Researcher: The target is ribosome modulation factor from Pseudomonadaceae.

Target sequence: MTHSEKDQHWSLESLTKAYQQGYMAGLAGHSSQTQPFDASVPAAAWEAGWVDGEGQRRLSEEKLNRTPAADNPSANRKRA

Starting minibinder: SLEGFTKDEREFLGRIYKVQHLMIEEQEDEFSPEKIEELKRKADEKSEKIIAEFKEEYGLKSPEVRLALFTKLIQLAPELIAAAA

Here is the predicted structure of the unmutated complex.
């Protein structure tokens, strides 16, 4: 064990960004196993976001009859 | 308590609690196990009050509200840790 992991101060900004990254991954349909963090705190923040994004994706799919990308007229706006 | 919350809301909130608890558990070299559990309980208690206020004022469905709530809640852990140090 090294002190560098325990000496890091998890900033609110970094954890909020981890949450947002997870949200985008869940919304995009990526597996929760794509979680990019080695440390447990930012990993948990990412996972919290992922669950929310995945939930939003599922709601969108239910409205679009299981074709979440194919029938969306705004798909061109999401190419960036 | 999570009375009156949907399954989705309970999962979201439970995930925030997990983040807070992990942050507090990282302090196990600085605090006794009993103190760690006390900090977790204080974090839960303070979180419940904030969550109730947010749900009453804004609801918990909007992604923007959830991000704001996440941010406000996770700051409780470092505040409690600093106050206990």
């Amino acid at each position: 064990m090294t002190h560098s992991e325990k000496d890091q101060h998890w900033s609110l900004e970094s954890l909020t960004k981890a949450y947002q990254q997870g949200y985008m991954a869940g919304l995009a349909g990526h597996s929760s196993q794509t979680q990019p963090f080695d440390a447990s705190v930012p990993a948990a923040a990412w996972e919290a976001g992922w669950v929310d994004g995945e939930g939003q994706r599922r709601l969108s799919e239910e409205k679009l009859n299981r074709t979440p990308a194919a029938d969306n007229p705004s798909a061109n706006r999401k190419r960036a | 308590s999570l009375e009156g919350f949907t399954k989705d809301e309970r999962e979201f909130l439970g995930r925030i609690y997990k983040v807070q608890h992990l942050m507090i558990e990282e302090q196990e070299d600085e605090f006794s196990p009993e103190k760690i559990e006390e900090l977790k309980r204080k974090a839960d208690e303070k979180s419940e009050k904030i969550i109730a206020e947010f749900k009453e004022e804004y609801g918990l469905k909007s992604p923007e509200v959830r991000l704001a709530l996440f941010t406000k809640l996770i700051q409780l852990a470092p505040e409690l840790i600093a106050a206990a140090a």

Modeller: None of these binders has been made or tested; all structures and binding effects are predictions.

Researcher: Binder Leu22, in helix 1, packs against target Ser40 and Val41, while Arg66, in helix 3, forms a salt bridge with target Asp52. Tell me if Leu22 to Val with Arg66 to Lys compromises binding.

Modeller: Yes, predicted binding is severely compromised, so the starting design remains our template. Val22 keeps both neighbors and Lys66 keeps the bridge, though with less packing on Asp52. These modest changes hardly explain the drop.

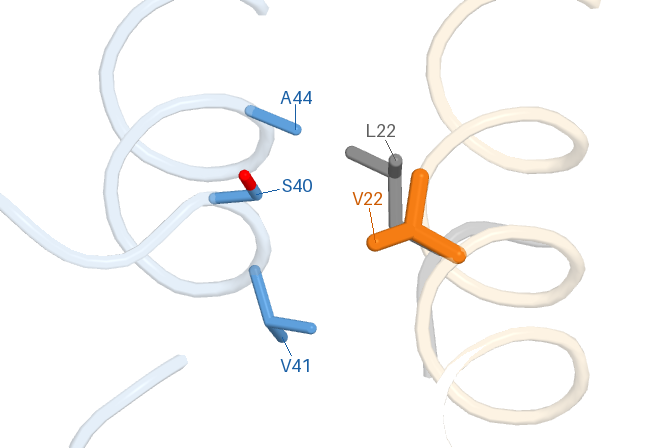
Binder Leu22 to Val beside target Ser40, Val41 and Ala44, with the old side chain gray, the new orange and target residues blue. Here and below, any dashes link polar atoms that lie close in one sampled model; only those that persist from model to model count as bonds in the text.

Researcher: Binder Ile74, in helix 3, touches target Leu12 and Leu15. Can Ile74 to Asn with Leu22 to Phe be regarded as beneficial?

Modeller: No, the pair is predicted to be inconsequential, and the template stays. Phe22 additionally reaches target Ala44, while polar Asn74 only grazes the leucines. A gain may offset a loss.

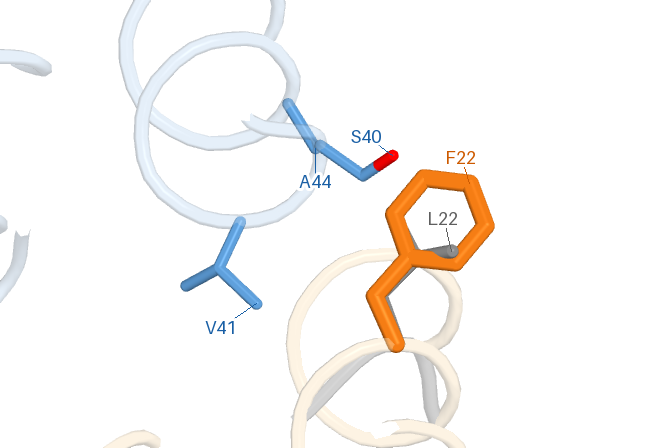
Leu22 to Phe near target Ser40, Val41 and Ala44.

Researcher: In binder helix 1, Val19 sits against target Ala44 and Ala45; Glu28 has no steady contact. Can a mutant with Val19 to Trp and Glu28 to Gln out-bind the template?

Modeller: No, it is predicted to fall far short, with no reliable binding mode. Tryptophan is probably too bulky where the two helices approach so closely.

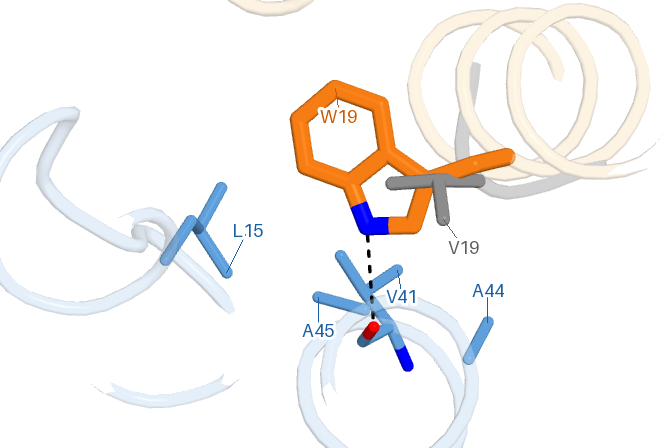
Val19 to Trp near target Leu15, Val41, Ala44 and Ala45.

Researcher: Binder Phe12, in helix 1, contacts target Tyr19 and Asp52. Phe70, in helix 3, covers target Leu15, Tyr19, Ala45 and Ala48. Estimate whether Phe12 to Glu with Phe70 to Tyr improves, impairs or maintains binding.

Modeller: It likely impairs binding greatly, and the predicted placement becomes uncertain. Glu12 would trade a hydrophobic ring for a negative charge beside Asp52, a plausible source of repulsion.

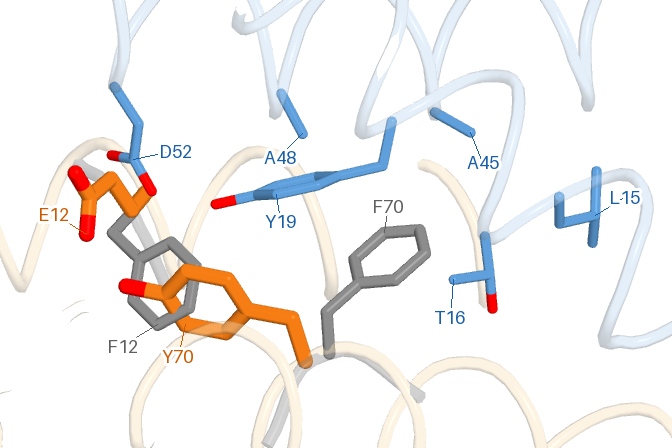
Phe12 to Glu and Phe70 to Tyr, overlaid on the template pose near target Leu15, Tyr19 and Asp52.

Researcher: In binder helix 1, Arg15 pairs with target Glu47 and lies across Ala48 and Val51; Met23 touches target Leu15 and Val41. Give me a call on Arg15 to Ile with Met23 to Leu: keep, cut or indifferent?

Modeller: Cut; predicted binding worsens sharply, leaving no dependable pose. Isoleucine cannot form the salt bridge, and branched leucine may fit less well than flexible methionine.

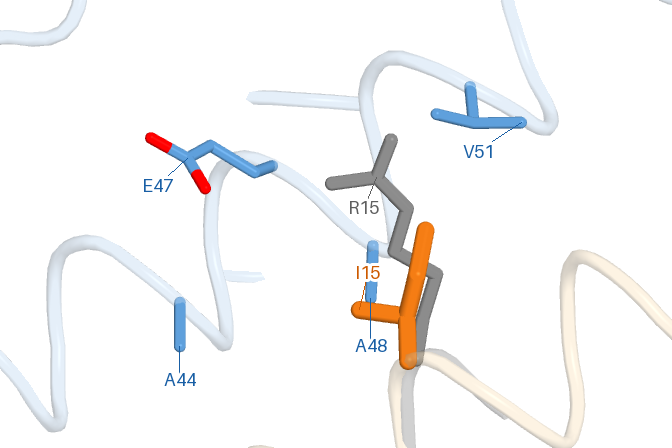
Arg15 to Ile, overlaid on the template pose near target Glu47, Ala48 and Val51.

Researcher: Returning to the binder phenylalanines flanking target Tyr19, tell me if Phe12 to Gly with Phe70 to Lys compromises binding.

Modeller: Yes, heavily, in the prediction. The binder shifts, and Gly12 hardly touches the target. Lys70 meets Tyr19 and bridges to target Asp52 but abandons Leu15 and the alanines. The new ion pair apparently cannot replace the hydrophobic packing.

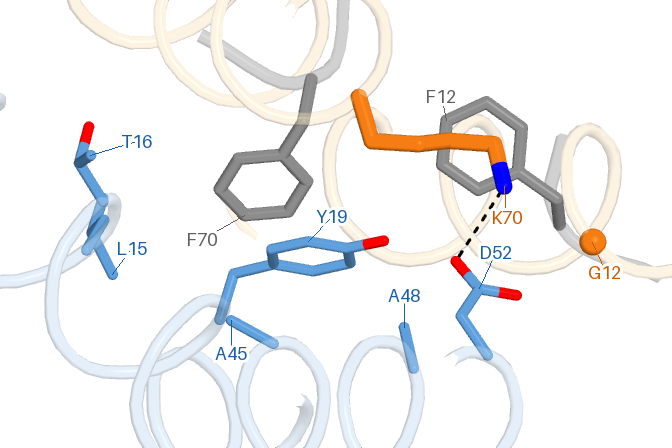
Phe12 to Gly and Phe70 to Lys near target Leu15, Tyr19 and Asp52.

Researcher: Can Arg15 to Glu, facing target Glu47, with Ile74 to Tyr, beside the target's leucines, be regarded as beneficial?

Modeller: No, it is predicted to be highly detrimental, with no trustworthy pose. The charge reversal may repel Glu47, and tyrosine may crowd the leucines.

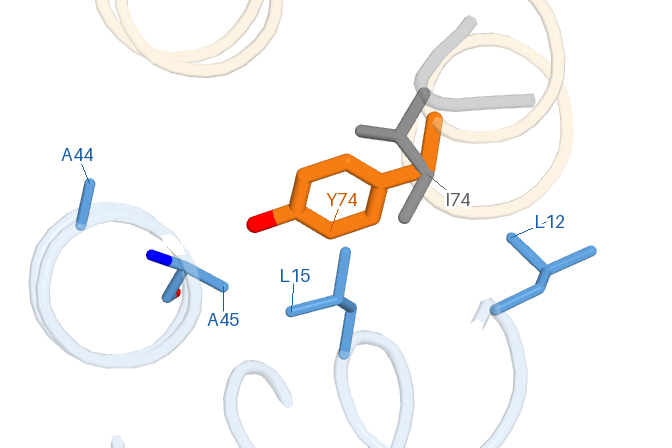
Ile74 to Tyr near target Leu12, Leu15, Ala44 and Ala45.

Researcher: Can Arg15 to Ile out-bind the template when paired with Met23 to Tyr, where methionine meets target Leu15 and Val41?

Modeller: No, it falls far short in the prediction and cannot be placed reliably. Both Ile15 mutants fare badly, which suggests the arginine matters, but both also lose Met23.

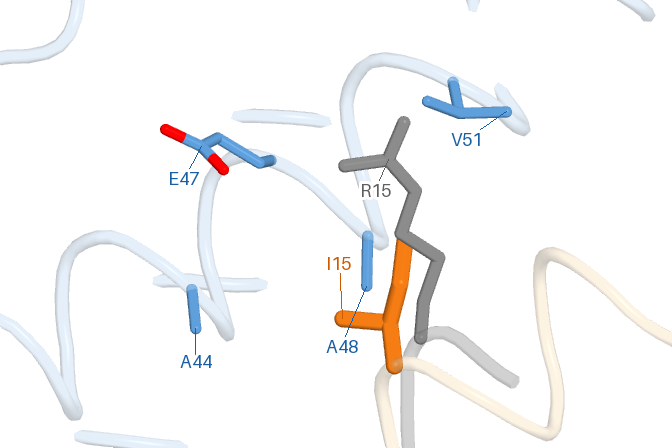
Arg15 to Ile near target Ala44, Glu47, Ala48 and Val51.

Researcher: Binder Val19 rests on the target's alanines, and Asp29, also in helix 1, only brushes target Lys6. Estimate the effect of Val19 to Ala with Asp29 to Glu.

Modeller: It likely impairs binding greatly; no convincing complex emerges. The Asp29 mutation is conservative and peripheral, so I suspect alanine leaves a gap. Together with the tryptophan mutant, this suggests a narrow size window.

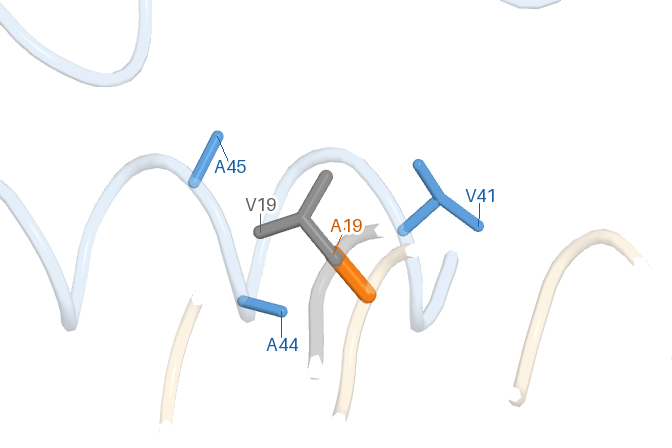
Val19 to Ala near target Val41, Ala44 and Ala45.

Researcher: Binder Phe70 and Ile74 both touch target Leu15. Keep, cut or indifferent on Phe70 to Tyr with Ile74 to Val?

Modeller: Indifferent; predicted binding is flat, and the template stays. Tyr70 packs against target Leu15 and Tyr19 and hydrogen-bonds to the Leu15 backbone, while Val74 makes only faint contact. Since Tyr70 is tolerated here, Glu12 looks more responsible for their earlier joint loss.

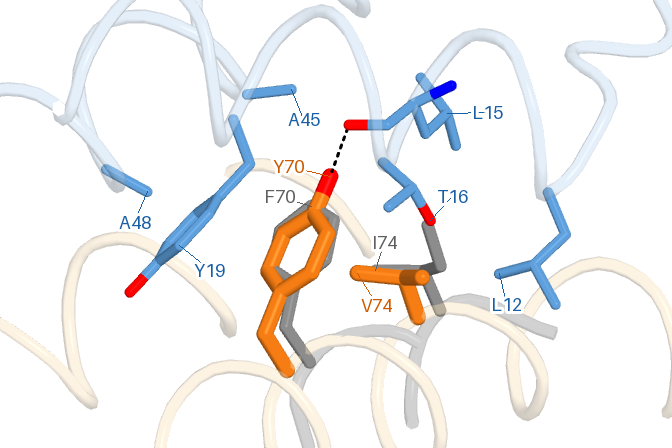
Phe70 to Tyr and Ile74 to Val near target Leu12, Leu15 and Tyr19.

Researcher: Binder Pro63, in helix 3, rests against target Tyr23, and Met23 against target Leu15 and Val41. Tell me if Met23 to Arg with Pro63 to Glu compromises binding.

Modeller: Yes, predicted binding is badly compromised and the pose is unresolved. Both mutations put charge into largely nonpolar contacts, which could be costly.

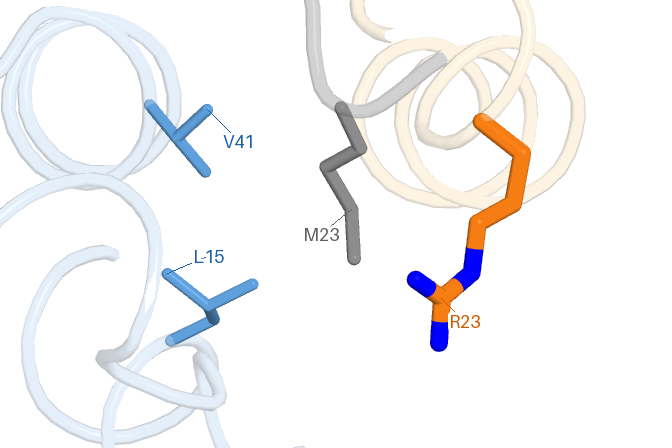
Met23 to Arg, overlaid on the template pose near target Leu15 and Val41.

Researcher: Again on the hydrophobic patch around target Leu15, can Phe70 to Glu with Ile74 to Tyr be regarded as beneficial?

Modeller: No, it is predicted to be very detrimental. Glu70 retains only target Tyr19, and although Tyr74 reaches target Leu15 and Ala45, binder Arg15 switches from Glu47 to Asp52. As with lysine, a charge seems a poor substitute for the ring at 70.

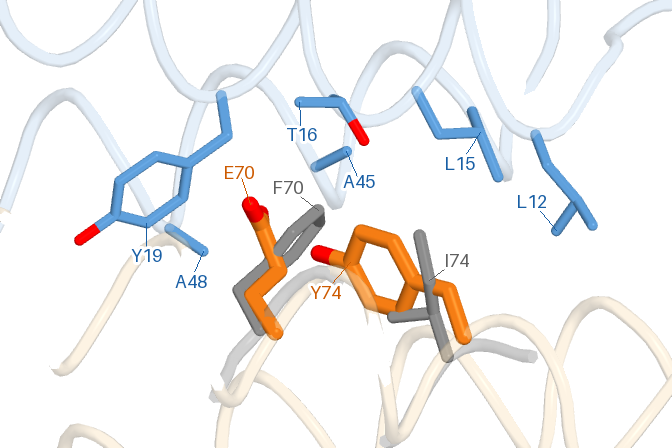
Phe70 to Glu and Ile74 to Tyr near target Leu12, Leu15, Tyr19 and Ala45.

Researcher: Binder Glu26, in helix 1, hydrogen-bonds to target Trp10 and packs against it and Val41. Leu67, in helix 3, contacts target Tyr19 and Gln20. Can Glu26 to Asp with Leu67 to Tyr out-bind the template?

Modeller: Yes, it is predicted to, and it becomes the template. Tyr67 adds target Thr16 to its contacts, and binder Arg66 gains a hydrogen bond to target Gln56. Binder Thr71 trades its hydrogen bond to Thr16 for packing. Shorter Asp26 makes little contact, so the ring's broader coverage is the likelier cause, though neither mutation appears alone.

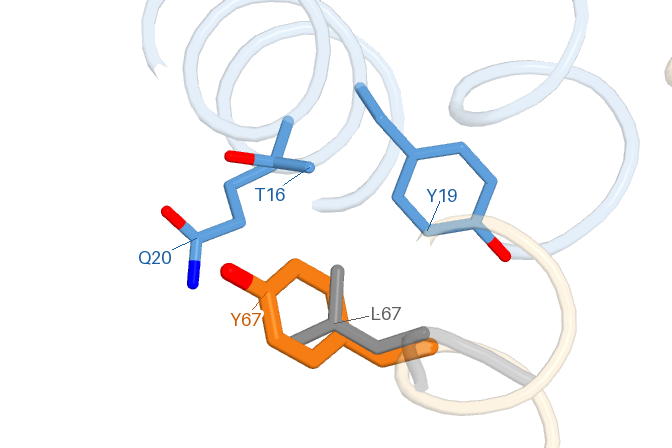
Leu67 to Tyr near target Thr16, Tyr19 and Gln20.

Researcher: In this template, binder Arg15 lies on target Ala48 and Val51, and Arg66 engages target Asp52 and Gln56. Estimate the effect of Arg15 to Tyr with Arg66 to Val.

Modeller: It likely impairs binding greatly, with no credible pose. Removing two positive charges opposite an acidic stretch of the target is a plausible reason.

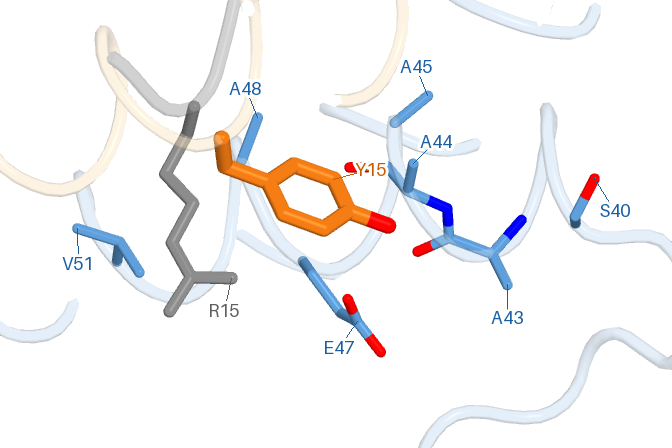
Arg15 to Tyr, overlaid on the template pose near target Glu47, Ala48 and Val51.

Researcher: Binder Phe12 contacts target Tyr19 and Asp52, and Gln75, in helix 3, touches target Leu12. What is your call on Phe12 to Leu with Gln75 to Glu?

Modeller: Keep; predicted binding improves, making this the template. Binder Leu12 retains Asp52 and exchanges Tyr19 for target Ala48, while Glu75 scarcely touches the target. Leucine may fit more snugly while staying hydrophobic, but the effects cannot be separated.

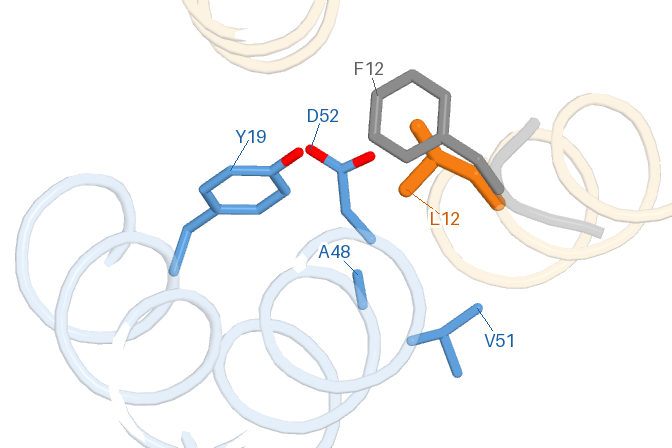
Phe12 to Leu near target Tyr19, Ala48, Val51 and Asp52.

Researcher: Here binder Arg15 bridges to target Glu47, and Asp26 hydrogen-bonds to target Trp10. Tell me if Arg15 to Asp with Asp26 to Thr compromises binding.

Modeller: Yes, predicted binding is weaker, so the template stays. Asp15 keeps only target Ala48, losing Glu47 and Val51, and Thr26 loses the hydrogen bond. Either lost polar link could contribute.

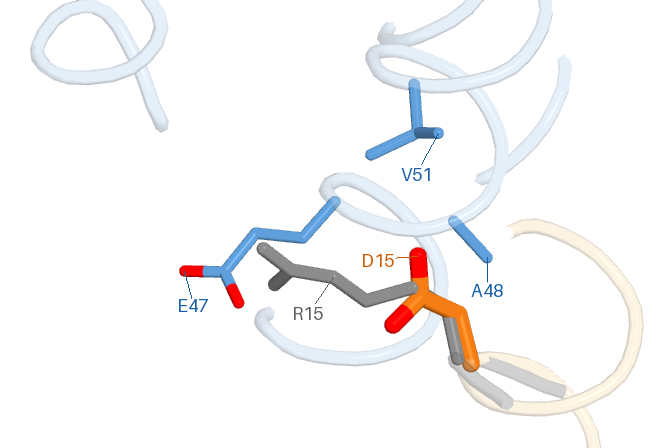
Arg15 to Asp near target Glu47, Ala48 and Val51.

Researcher: Binder Leu12 meets target Ala48 and Asp52, and Pro63 meets target Tyr23. Can Leu12 to Tyr with Pro63 to Glu be regarded as beneficial?

Modeller: No, it is predicted to be detrimental. Tyr12 hydrogen-bonds to target Tyr19 and Glu63 to target Tyr23, but the Ala48 contact and binder Arg66's bond to Gln56 disappear. The new bonds may not repay the cost of taking polar groups out of water.

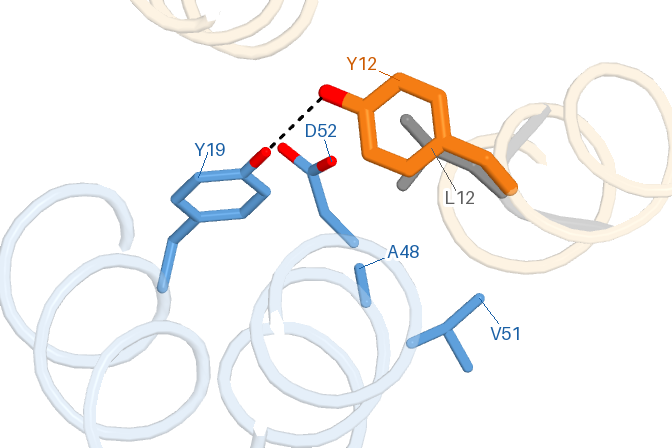
Leu12 to Tyr near target Tyr19, Ala48, Val51 and Asp52.

Researcher: With binder Leu12 on target Ala48 and Asp52, and Ile74 on the target's leucines, can Leu12 to Phe with Ile74 to Arg out-bind the template?

Modeller: No, it is predicted to fall far short, without a settled pose. Earlier templates accommodate Phe12, so a large charged residue against the leucines is the stronger suspect.

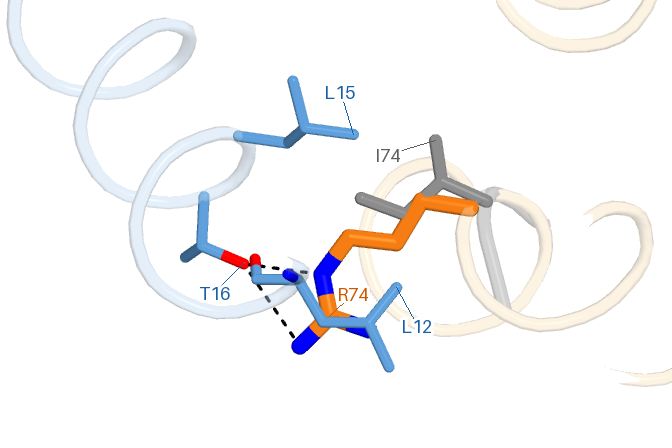
Ile74 to Arg near target Leu12, Leu15 and Thr16.

Researcher: Which design is best overall?

Modeller: The template carrying Phe12 to Leu, Glu26 to Asp, Leu67 to Tyr and Gln75 to Glu. It is predicted to bind far better than the start, with a confidently modelled interface.

Final sequence: SLEGFTKDERELLGRIYKVQHLMIEDQEDEFSPEKIEELKRKADEKSEKIIAEFKEEYGLKSPEVRYALFTKLIELAPELIAAAA

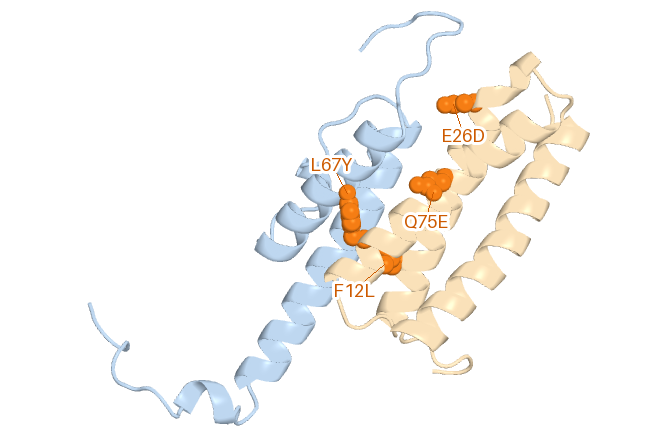
The final complex, with the target pale blue, the binder pale orange and the mutated side chains as orange spheres.

Researcher: What does this target want from a binder?

Modeller: The predictions favor a hydrophobic face on helices 1 and 3, though paired mutations leave individual preferences inferred. That means binder Leu12 against target Ala48, a valine-sized residue at 19 against Ala44 and Ala45, and Met23 by Leu15 and Val41. They also favor Tyr67 across target Thr16, Tyr19 and Gln20, and an aromatic ring at 70 over Leu15 and Tyr19.

Around that face, they favor binder Arg15 and Arg66 opposite target Glu47 and Asp52, and a hydrogen bond from Asp26 to target Trp10. Binder position 22 tolerates Phe, and 74 tolerates Val or Asn. The predictions argue against charges at 12, 23 and 70, tyrosine or arginine at 74, resizing Val19, and giving up either arginine.